Nanobody mutations against a Cetobacterium lipoyl-binding domain-containing protein

The target is a lipoyl-binding domain-containing protein from Cetobacterium, or possibly one domain of it.

Target sequence: MKKESFNIEDLIKILDKNKLTEINYEEPNFKITIKKPLEVASQKSVEKIMPKIEKEVKVNTKEILSNSIGRFFYKTSSGDDIISVGDQIKVGQDIGYITTIGVKNHVKATVSGEIEEICLENGGIADYGKVLLKVKSN

Starting nanobody (VHH), numbered sequentially along the chain: QVQLVESGGGLVQAGGSLRLSCAASGFTLSYEIVAWFRRAPGKEREFVAAINYRTGGTNYTDSVKGRFTISRDHAKNTVSLQMNSLRPEDTAVYYCATENTYTDKDYWGQGTRVTVSA

Computed backbone of the complex, before any changes:
């Protein structure tokens, strides 16, 4: 029975392969919608290309890593930036938060310096040890 | 039809161990973040541990690091929490929860009670 072997992974593959931004699947007692924000994907691609040009400045770039698993937010729920590229931050400063199934865990800066790059989109998934920020140290 | 079922709770003396299990039925764990939370009497629910079911990456709250281990079993469609060196302050109802990383759909179990006596 295909329903018992239903796998969200298969729907995700279809969405990616066909360059879709949304798939809706519905049965009498089951409804699922999978959305891939087009706007976020475009920004990620552009940022990756642009930072690549300046990637190997090799000087005082340090990284702030995720110490949790979940969605990383560096904007408030109203859309205001908690941090931005170019901000000066200090060790211990609150730079955003990671939600694990809706529960917030604040992320604290482990280094001081100027934020050079925010390495994932707002709401992007971070595993433990994922680079969140690249910081040009003081 | 779709549910998470916790098991393995009970009464144990301080210093002892328990192993909790979270079984998913009605769906296959694949891209979920699976987490254990707990609620002690008179307190807010707090995060205990999480695992990214696809990657195997884990995270723990500080008070349980080195004592608790979260693990997955693809064949059994489960996540387990091995709790060693238990303390009276670990007494709580433990809840399993999942969030699909693509759909944001989440599920919560009913909880399993853990009591650690002095």
């Amino acid at each position: 029975m295909k329903k018992e072997s239903f796998n969200i992974e298969d729907l995700i593959k279809i969405l990616d392969k066909n360059k879709l931004t949304e798939i809706n699947y519905e049965e009498p007692n089951f409804k699922i919608t999978i959305k891939k924000p087009l706007e976020v994907a475009s920004q990620k691609s552009v940022e990756k290309i642009m930072p690549k040009i300046e990637k190997e400045v090799k000087v005082n770039t340090k990284e702030i890593l995720s110490n949790s698993i979940g969605r990383f937010f560096y904007k408030t729920s109203s859309g205001d930036d908690i941090i931005s590229v170019g901000d000066q931050i200090k060790v211990g400063q609150d730079i955003g938060y990671i939600t694990t199934i809706g529960v917030k865990n604040h992320v604290k800066a482990t280094v001081s310096g100027e934020i050079e790059e925010i390495c994932l989109e707002n709401g992007g998934i971070a595993d433990y040890g994922k680079v969140l920020l690249k910081v040009k140290s003081n | 039809q779709v549910q998470l079922v916790e098991s393995g709770g009970g009464l144990v003396q301080a210093g002892g161990s328990l192993r909790l299990s979270c079984a998913a039925s009605g769906f296959t764990l694949s891209y979920e973040i699976v987490a254990w939370f707990r609620r002690a009497p008179g307190k807010e629910r707090e995060f205990v541990a999480a695992i990214n079911y696809r990657t195997g990456g884990t995270n723990y709250t500080d008070s349980v690091k080195g004592r608790f281990t979260i693990s997955r079993d693809h064949a059994k469609n489960t996540v387990s929490l091995q709790m060693n060196s238990l303390r009276p302050e670990d007494t709580a109802v433990y809840y399993c929860a999942t969030e699909n990383t693509y759909t944001d759909k989440d599920y919560w179990g009913q909880g399993t009670r853990v009591t650690v006596s002095a």

Every structure and binding outcome described here is a computational prediction, not a measurement.

1. D104W, in CDR3, leaves computed binding about level with the starting design, which is the reference until a mutant improves on it. The binder's Asp104 forms a salt bridge with Arg71 on a target strand, whereas tryptophan lies against target Arg71 and Phe73. The pose shifts, and binder Glu99 loses its hydrogen bond and packing with target Ile101. The new aromatic contacts may roughly offset these losses. The mutation is not kept.

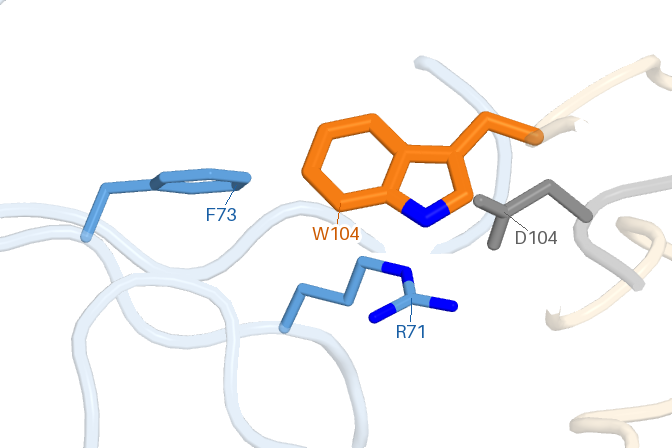
D104W beside target Arg71 and Phe73, with the old side chain in gray, the new one in orange and target residues in blue. Only one of the repeated predictions is pictured each time, with dashes for its possible hydrogen bonds; the description keeps to bonds found in a majority of the models.

2. E99W, also in CDR3, is predicted to be harmless, and the reference stays. Binder Glu99 pairs with the charge of target Arg71, packs against Ile101 and hydrogen-bonds to that residue's backbone. Tryptophan exchanges all this for packing against target Arg71 and Ile125, while binder Ile33 gains contact with target Gly70. A large ring can apparently make up for the polar interactions here.

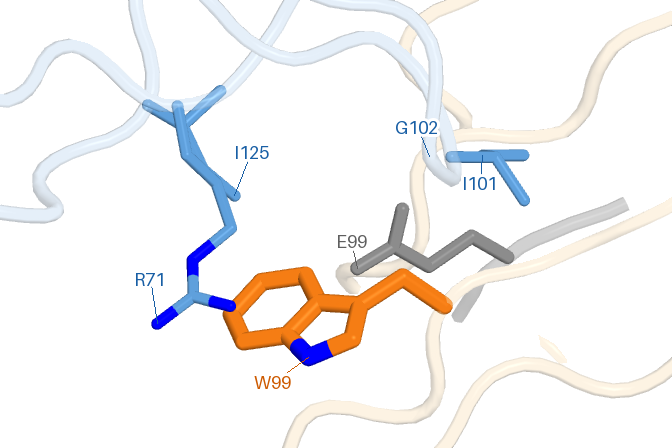
E99W among target Arg71, Ile101, Gly102 and Ile125.

3. Y31K, in CDR1, has an essentially neutral predicted effect. The tyrosine rests on Glu9 and Ile12 of a target helix, while lysine only grazes target Ile125 and forms no salt bridge with Glu9. Binder Glu99 again loses its contacts with target Ile101. The tyrosine's hold on the helix seems to add little, and the reference is unchanged.

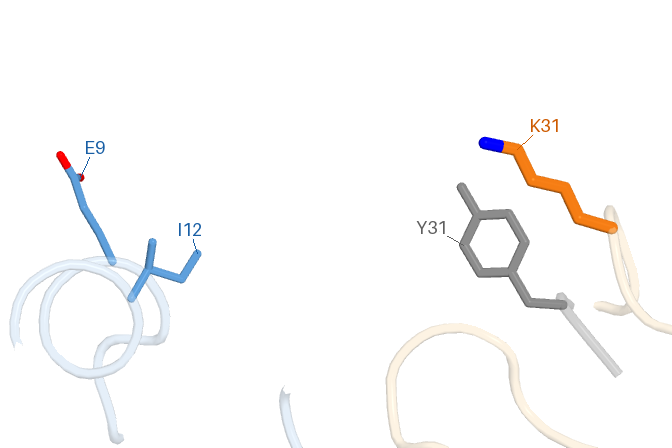
Y31K with target Glu9 and Ile12.

4. With D104G in CDR3, computed binding goes up. The salt bridge to target Arg71 disappears, and glycine makes only marginal contact with that residue, so the contacts do not explain the gain. Since tryptophan is neutral here, removing the charge may not be the whole story, and glycine's backbone freedom could let the loop settle more comfortably. This mutant becomes the reference.

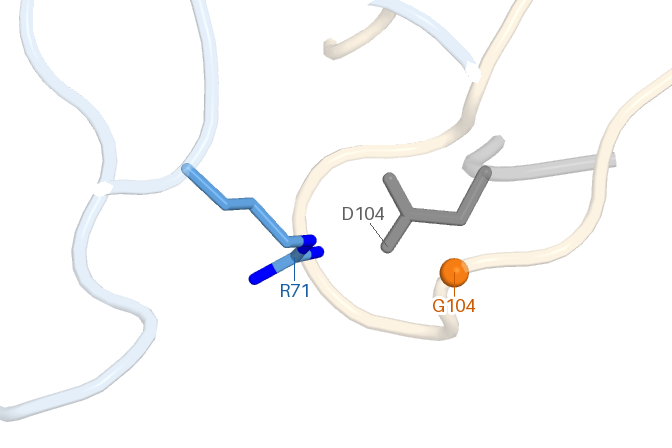
D104G next to target Arg71.

5. A50E, in CDR2, is predicted to bind far worse and is dropped. The small alanine lightly brushes target Ile69 and Thr100. Glutamate packs against Ile69 and hydrogen-bonds to its backbone, but the pose moves and the binder's framework Phe47 comes off target Thr100. A likely reading is that this spot cannot hold a longer, charged side chain without disturbing its neighbours, even when that side chain adds a hydrogen bond.

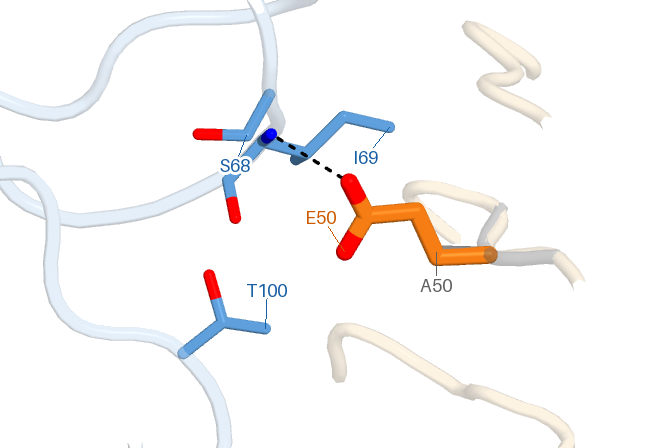
A50E near target Ser68, Ile69 and Thr100, with the old binder overlaid on the new pose.

6. T58S, in CDR2, makes little difference to computed binding and is not carried forward. Both threonine and serine sit at the edge of contact with target Ile69 and Tyr128, so the lost methyl group probably does little. Next door, binder Asn59 trades its packing on Ile69 for a hydrogen bond to that residue's backbone.

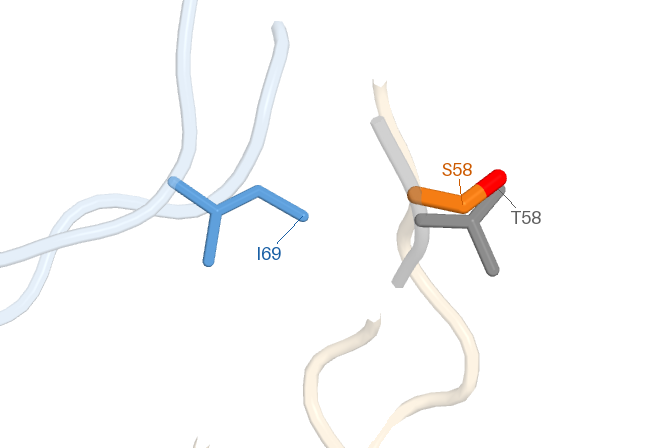
T58S alongside target Ile69.

7. G57S, in CDR2, gives a better predicted binder. Glycine hardly reaches target Ile69 and Asp127, but serine packs against Asp127 and hydrogen-bonds to the backbone of target Tyr128. Loops often leave backbone groups free for such bonds, and a short hydroxyl side chain seems well sized for this one. The new reference carries D104G and G57S.

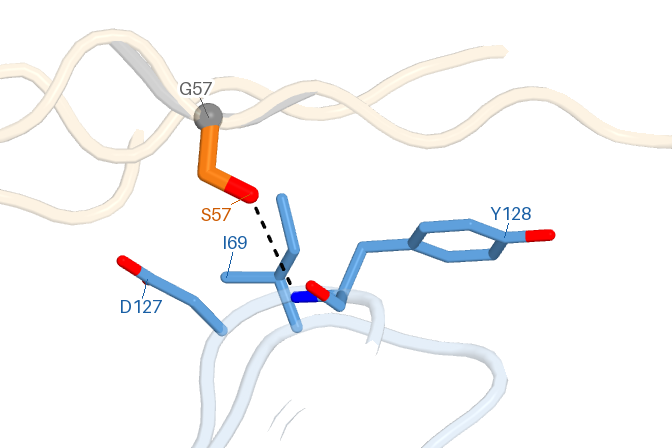
G57S with target Ile69, Asp127 and Tyr128, the old binder superimposed on the new pose.

8. For E99A in CDR3, the predicted effect is strongly negative. Alanine gives up the salt bridge to target Arg71 and the hydrogen bond to the Ile101 backbone, and retains only a trace of contact with Ile101. Binder Asp106 now packs there, evidently without making up the loss. Given that tryptophan is tolerated in the starting design, position 99 seems to need enough reach to engage Arg71, whether by charge or by packing. Glu99 stays.

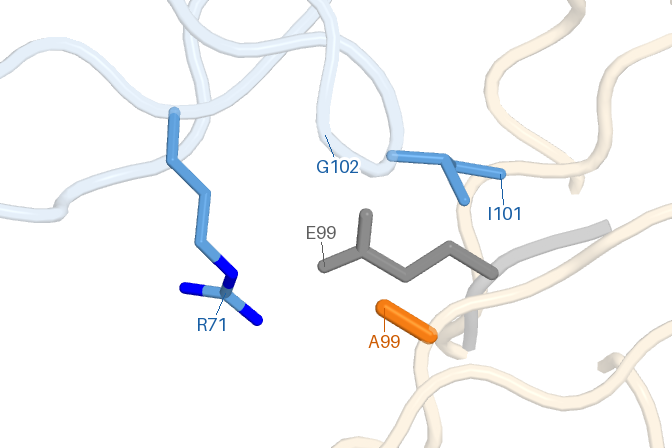
E99A facing target Arg71, Ile101 and Gly102.

9. T58V, in CDR2, is predicted to bind about as well as the reference, which is retained. Valine has threonine's branched shape without its hydroxyl, and it skims target Ile69 and Tyr128 just as lightly. Together with T58S, this suggests that neither the methyl nor the hydroxyl matters much to the interface.

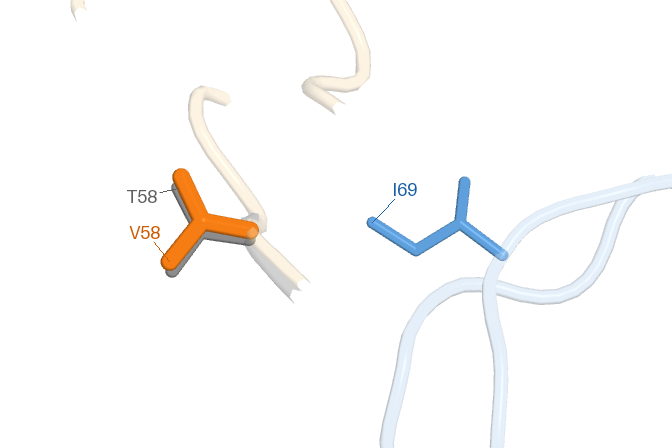
T58V near target Ile69.

10. N52Y, in CDR2, is predicted to be harmful and is set aside. The binder's Asn52 sits against target Asp127 and hydrogen-bonds to it. Tyrosine spreads over target Ile69, Ile125 and Asp127 but loses the bond. Binder Ser57 also stops packing on Asp127 and redirects its hydrogen bond from the target's Tyr128 backbone to that aspartate. The wider contact appears to be worth less than the polar arrangement it disrupts.

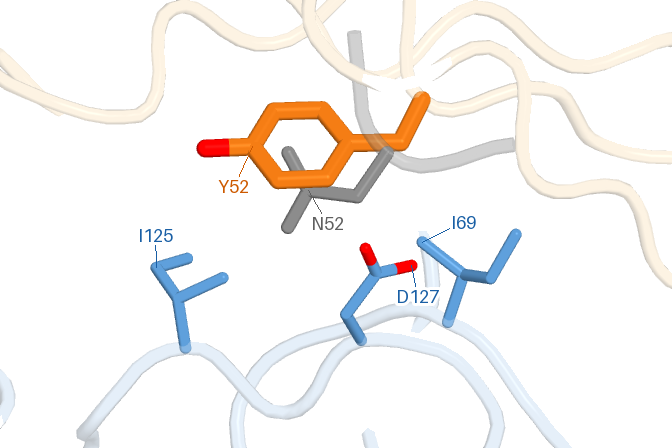
N52Y with target Ile69, Ile125 and Asp127.

11. The predicted effect of D106K, in CDR3, is positive. Aspartate scarcely meets target Ile101, whereas lysine packs against it. Binder Ile33 and Ala35 also close onto Ile101, and binder Tyr31 gains contact with target Ile12. No new salt bridge appears, so the benefit plausibly comes from lysine's long hydrocarbon stem, a better neighbour for isoleucine than a short carboxylate side chain. D106K joins D104G and G57S in the reference.

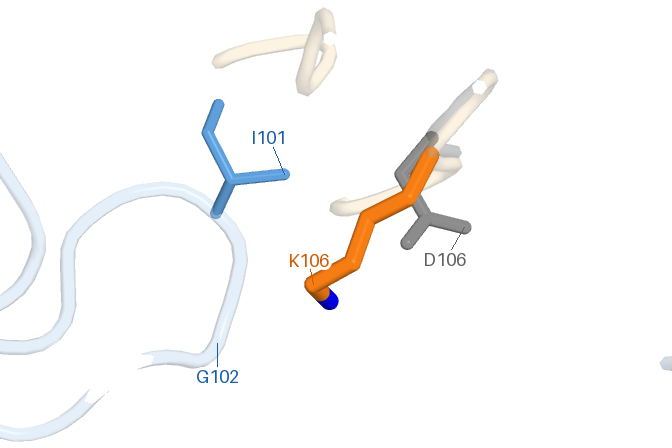
D106K by target Ile101 and Gly102, with the old binder placed on the new pose.

12. N52I, in CDR2, makes a poorer predicted binder and is not kept. Isoleucine contacts target Ile69 and Asp127 but cannot replace asparagine's hydrogen bond to the aspartate. Binder Thr55 loses both its bond and its packing with Asp127, and binder Tyr31 leaves target Ile12, although framework Phe37 picks up target Thr100. As with tyrosine, replacing Asn52 unsettles a neighbour, which suggests that the polar CDR2 residues work as a group.

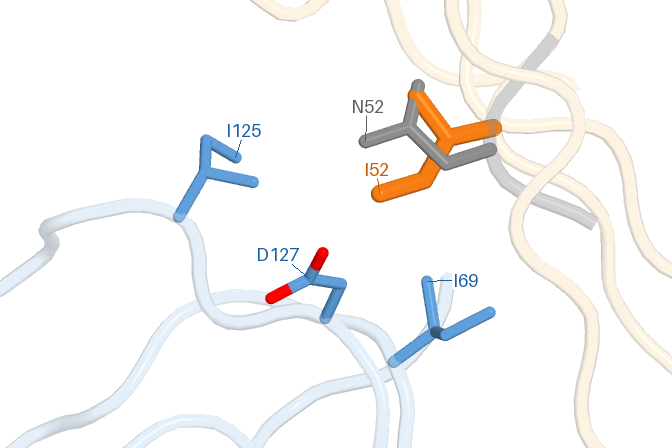
N52I among target Ile69, Ile125 and Asp127.

13. Computed binding goes down with T101Y in CDR3, so the binder keeps Thr101. Either residue hydrogen-bonds through its own backbone to target Arg71 and leans on target Ile125. Elsewhere, binder Asn100 loses its backbone bond to Arg71, binder Ala35 leaves target Ile101, and binder Tyr31 leaves target Ile12. Binder Ile33 and Lys106 gain contacts with target Ile125 and Gly102, respectively. The larger ring may cost more by displacing its surroundings than those additions return.

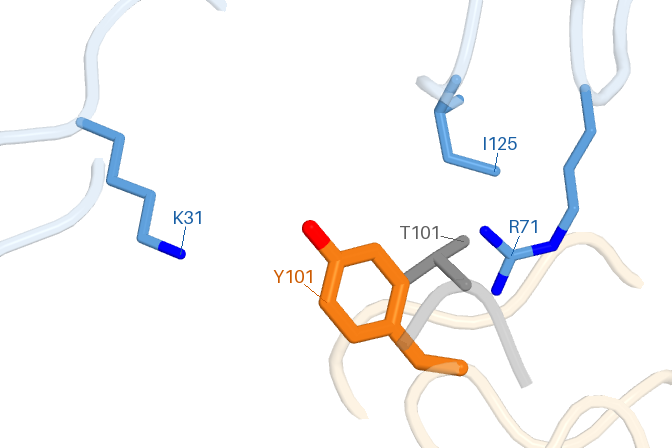
T101Y with target Lys31, Arg71 and Ile125, the old binder overlaid on the new pose.

14. I33K, in CDR1, is predicted to be very harmful, and the reference stands. The binder's Ile33 packs against both Ile69 and Ile101 of the target. With lysine, the complex cannot be modelled reliably, so there are no new contacts to interpret. The probable problem is burying a charge between hydrophobic side chains. Lysine at binder position 106 also borders Ile101, but may have more freedom to keep its charged tip in water.

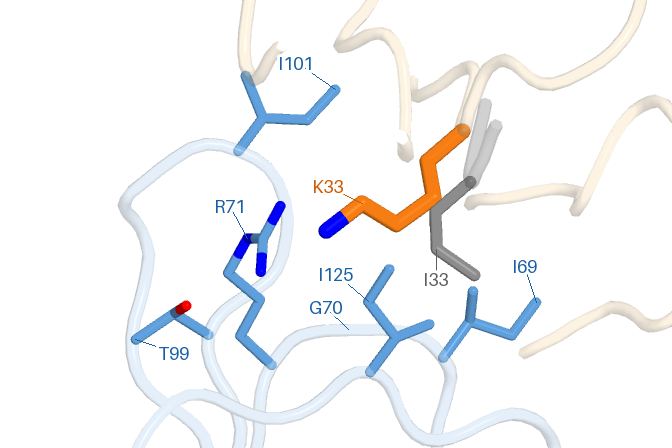
I33K with target Ile69, Gly70, Arg71, Thr99, Ile101 and Ile125.

15. Y102N, in CDR3, leaves predicted binding roughly unchanged and is not adopted. Tyrosine covers target Ile12 and Ile34, while asparagine has only a glancing contact with target Arg71. Binder Tyr31 also loses Ile12, and binder Ile33 gains target Ile125. Like Y31K, this suggests that aromatic packing around the target helix is a minor contribution, or one that is easily compensated.

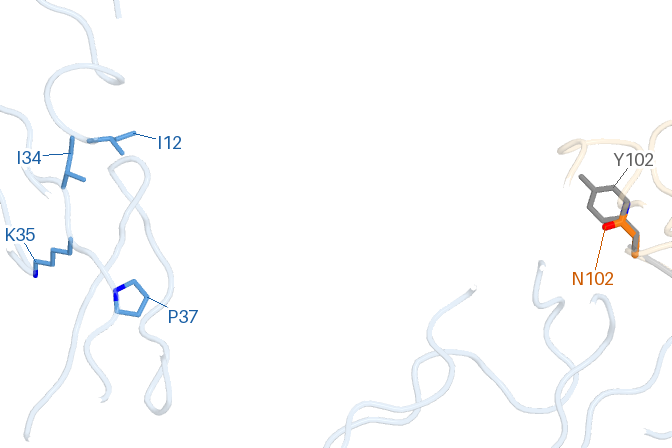
Y102N beside target Ile12, Ile34, Lys35 and Pro37.

16. The CDR2 mutant T55I is predicted to bind worse, so Thr55 remains. Threonine both touches target Asp127 and hydrogen-bonds to it, and isoleucine preserves only the packing. With no other contacts changing, this is fairly direct evidence that the hydroxyl matters. A nonpolar group probably screens the carboxylate from water without offering it a replacement partner.

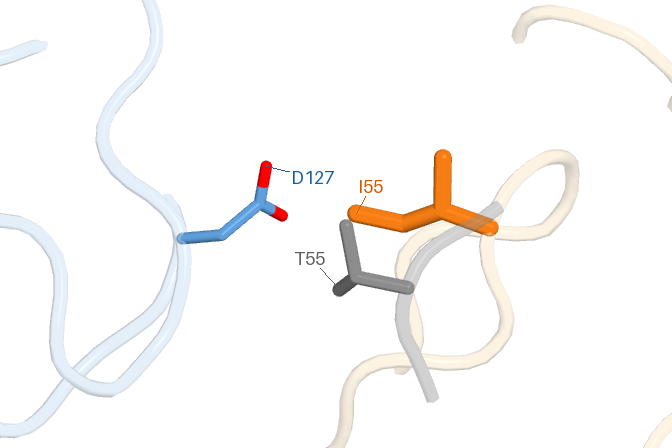
T55I next to target Asp127.

17. E99D, in CDR3, has a negative predicted effect and is dropped. Aspartate keeps the salt bridge to target Arg71 and packs against Ile101. However, binder Ile33 moves from target Ile101 to Gly70 and Ile125, binder Ala35 also loses Ile101, and binder Lys106 ends up near the like charge of Arg71. The shorter side chain may preserve the bridge at the expense of the surrounding fit, which agrees with the need for reach suggested by alanine and tryptophan.

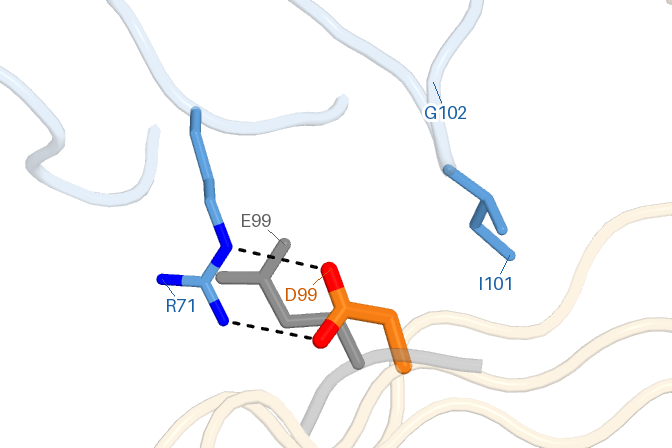
E99D with target Arg71, Ile101 and Gly102.

The best design of the series combines G57S, D104G and D106K. It is predicted to bind far better than the start, and its interface is modelled with confidence.

Final sequence: QVQLVESGGGLVQAGGSLRLSCAASGFTLSYEIVAWFRRAPGKEREFVAAINYRTGSTNYTDSVKGRFTISRDHAKNTVSLQMNSLRPEDTAVYYCATENTYTGKKYWGQGTRVTVSA

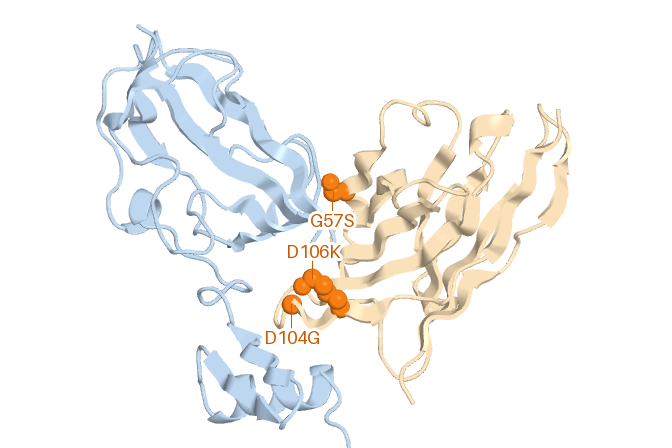
The whole final complex, with the target in pale blue, the binder in pale orange and the side chains that differ from the start as orange spheres.

For this target, the predictions favor hydrophobic cover over the loop residues Ile69 and Ile101. Binder Ile33 spans both, Ala50 fits against Ile69, and Ala35, Phe37, Ala97, Lys106 and Trp108 surround Ile101, with Phe47 on neighbouring target Thr100. Binder position 33 does best nonpolar and position 50 small, while position 106 prefers the long lysine to aspartate.

Around target Asp127 and Tyr128, the predictions favor compact hydrogen-bonding side chains: the binder's Asn52, Thr55 and Ser57. Target Arg71 is best met by a long side chain such as glutamate at binder position 99, along with the backbone of Asn100 and Thr101. An additional salt bridge from position 104 appears unnecessary, and glycine is favored there.

Binder positions 31, 58 and 102 tolerate the replacements tried. The changes to avoid, as modelled, are charged residues at 33 or 50, a shorter side chain at 99, a large ring at binder position 101, and bulkier or nonpolar residues at 52 or 55 that sacrifice a hydrogen bond to target Asp127.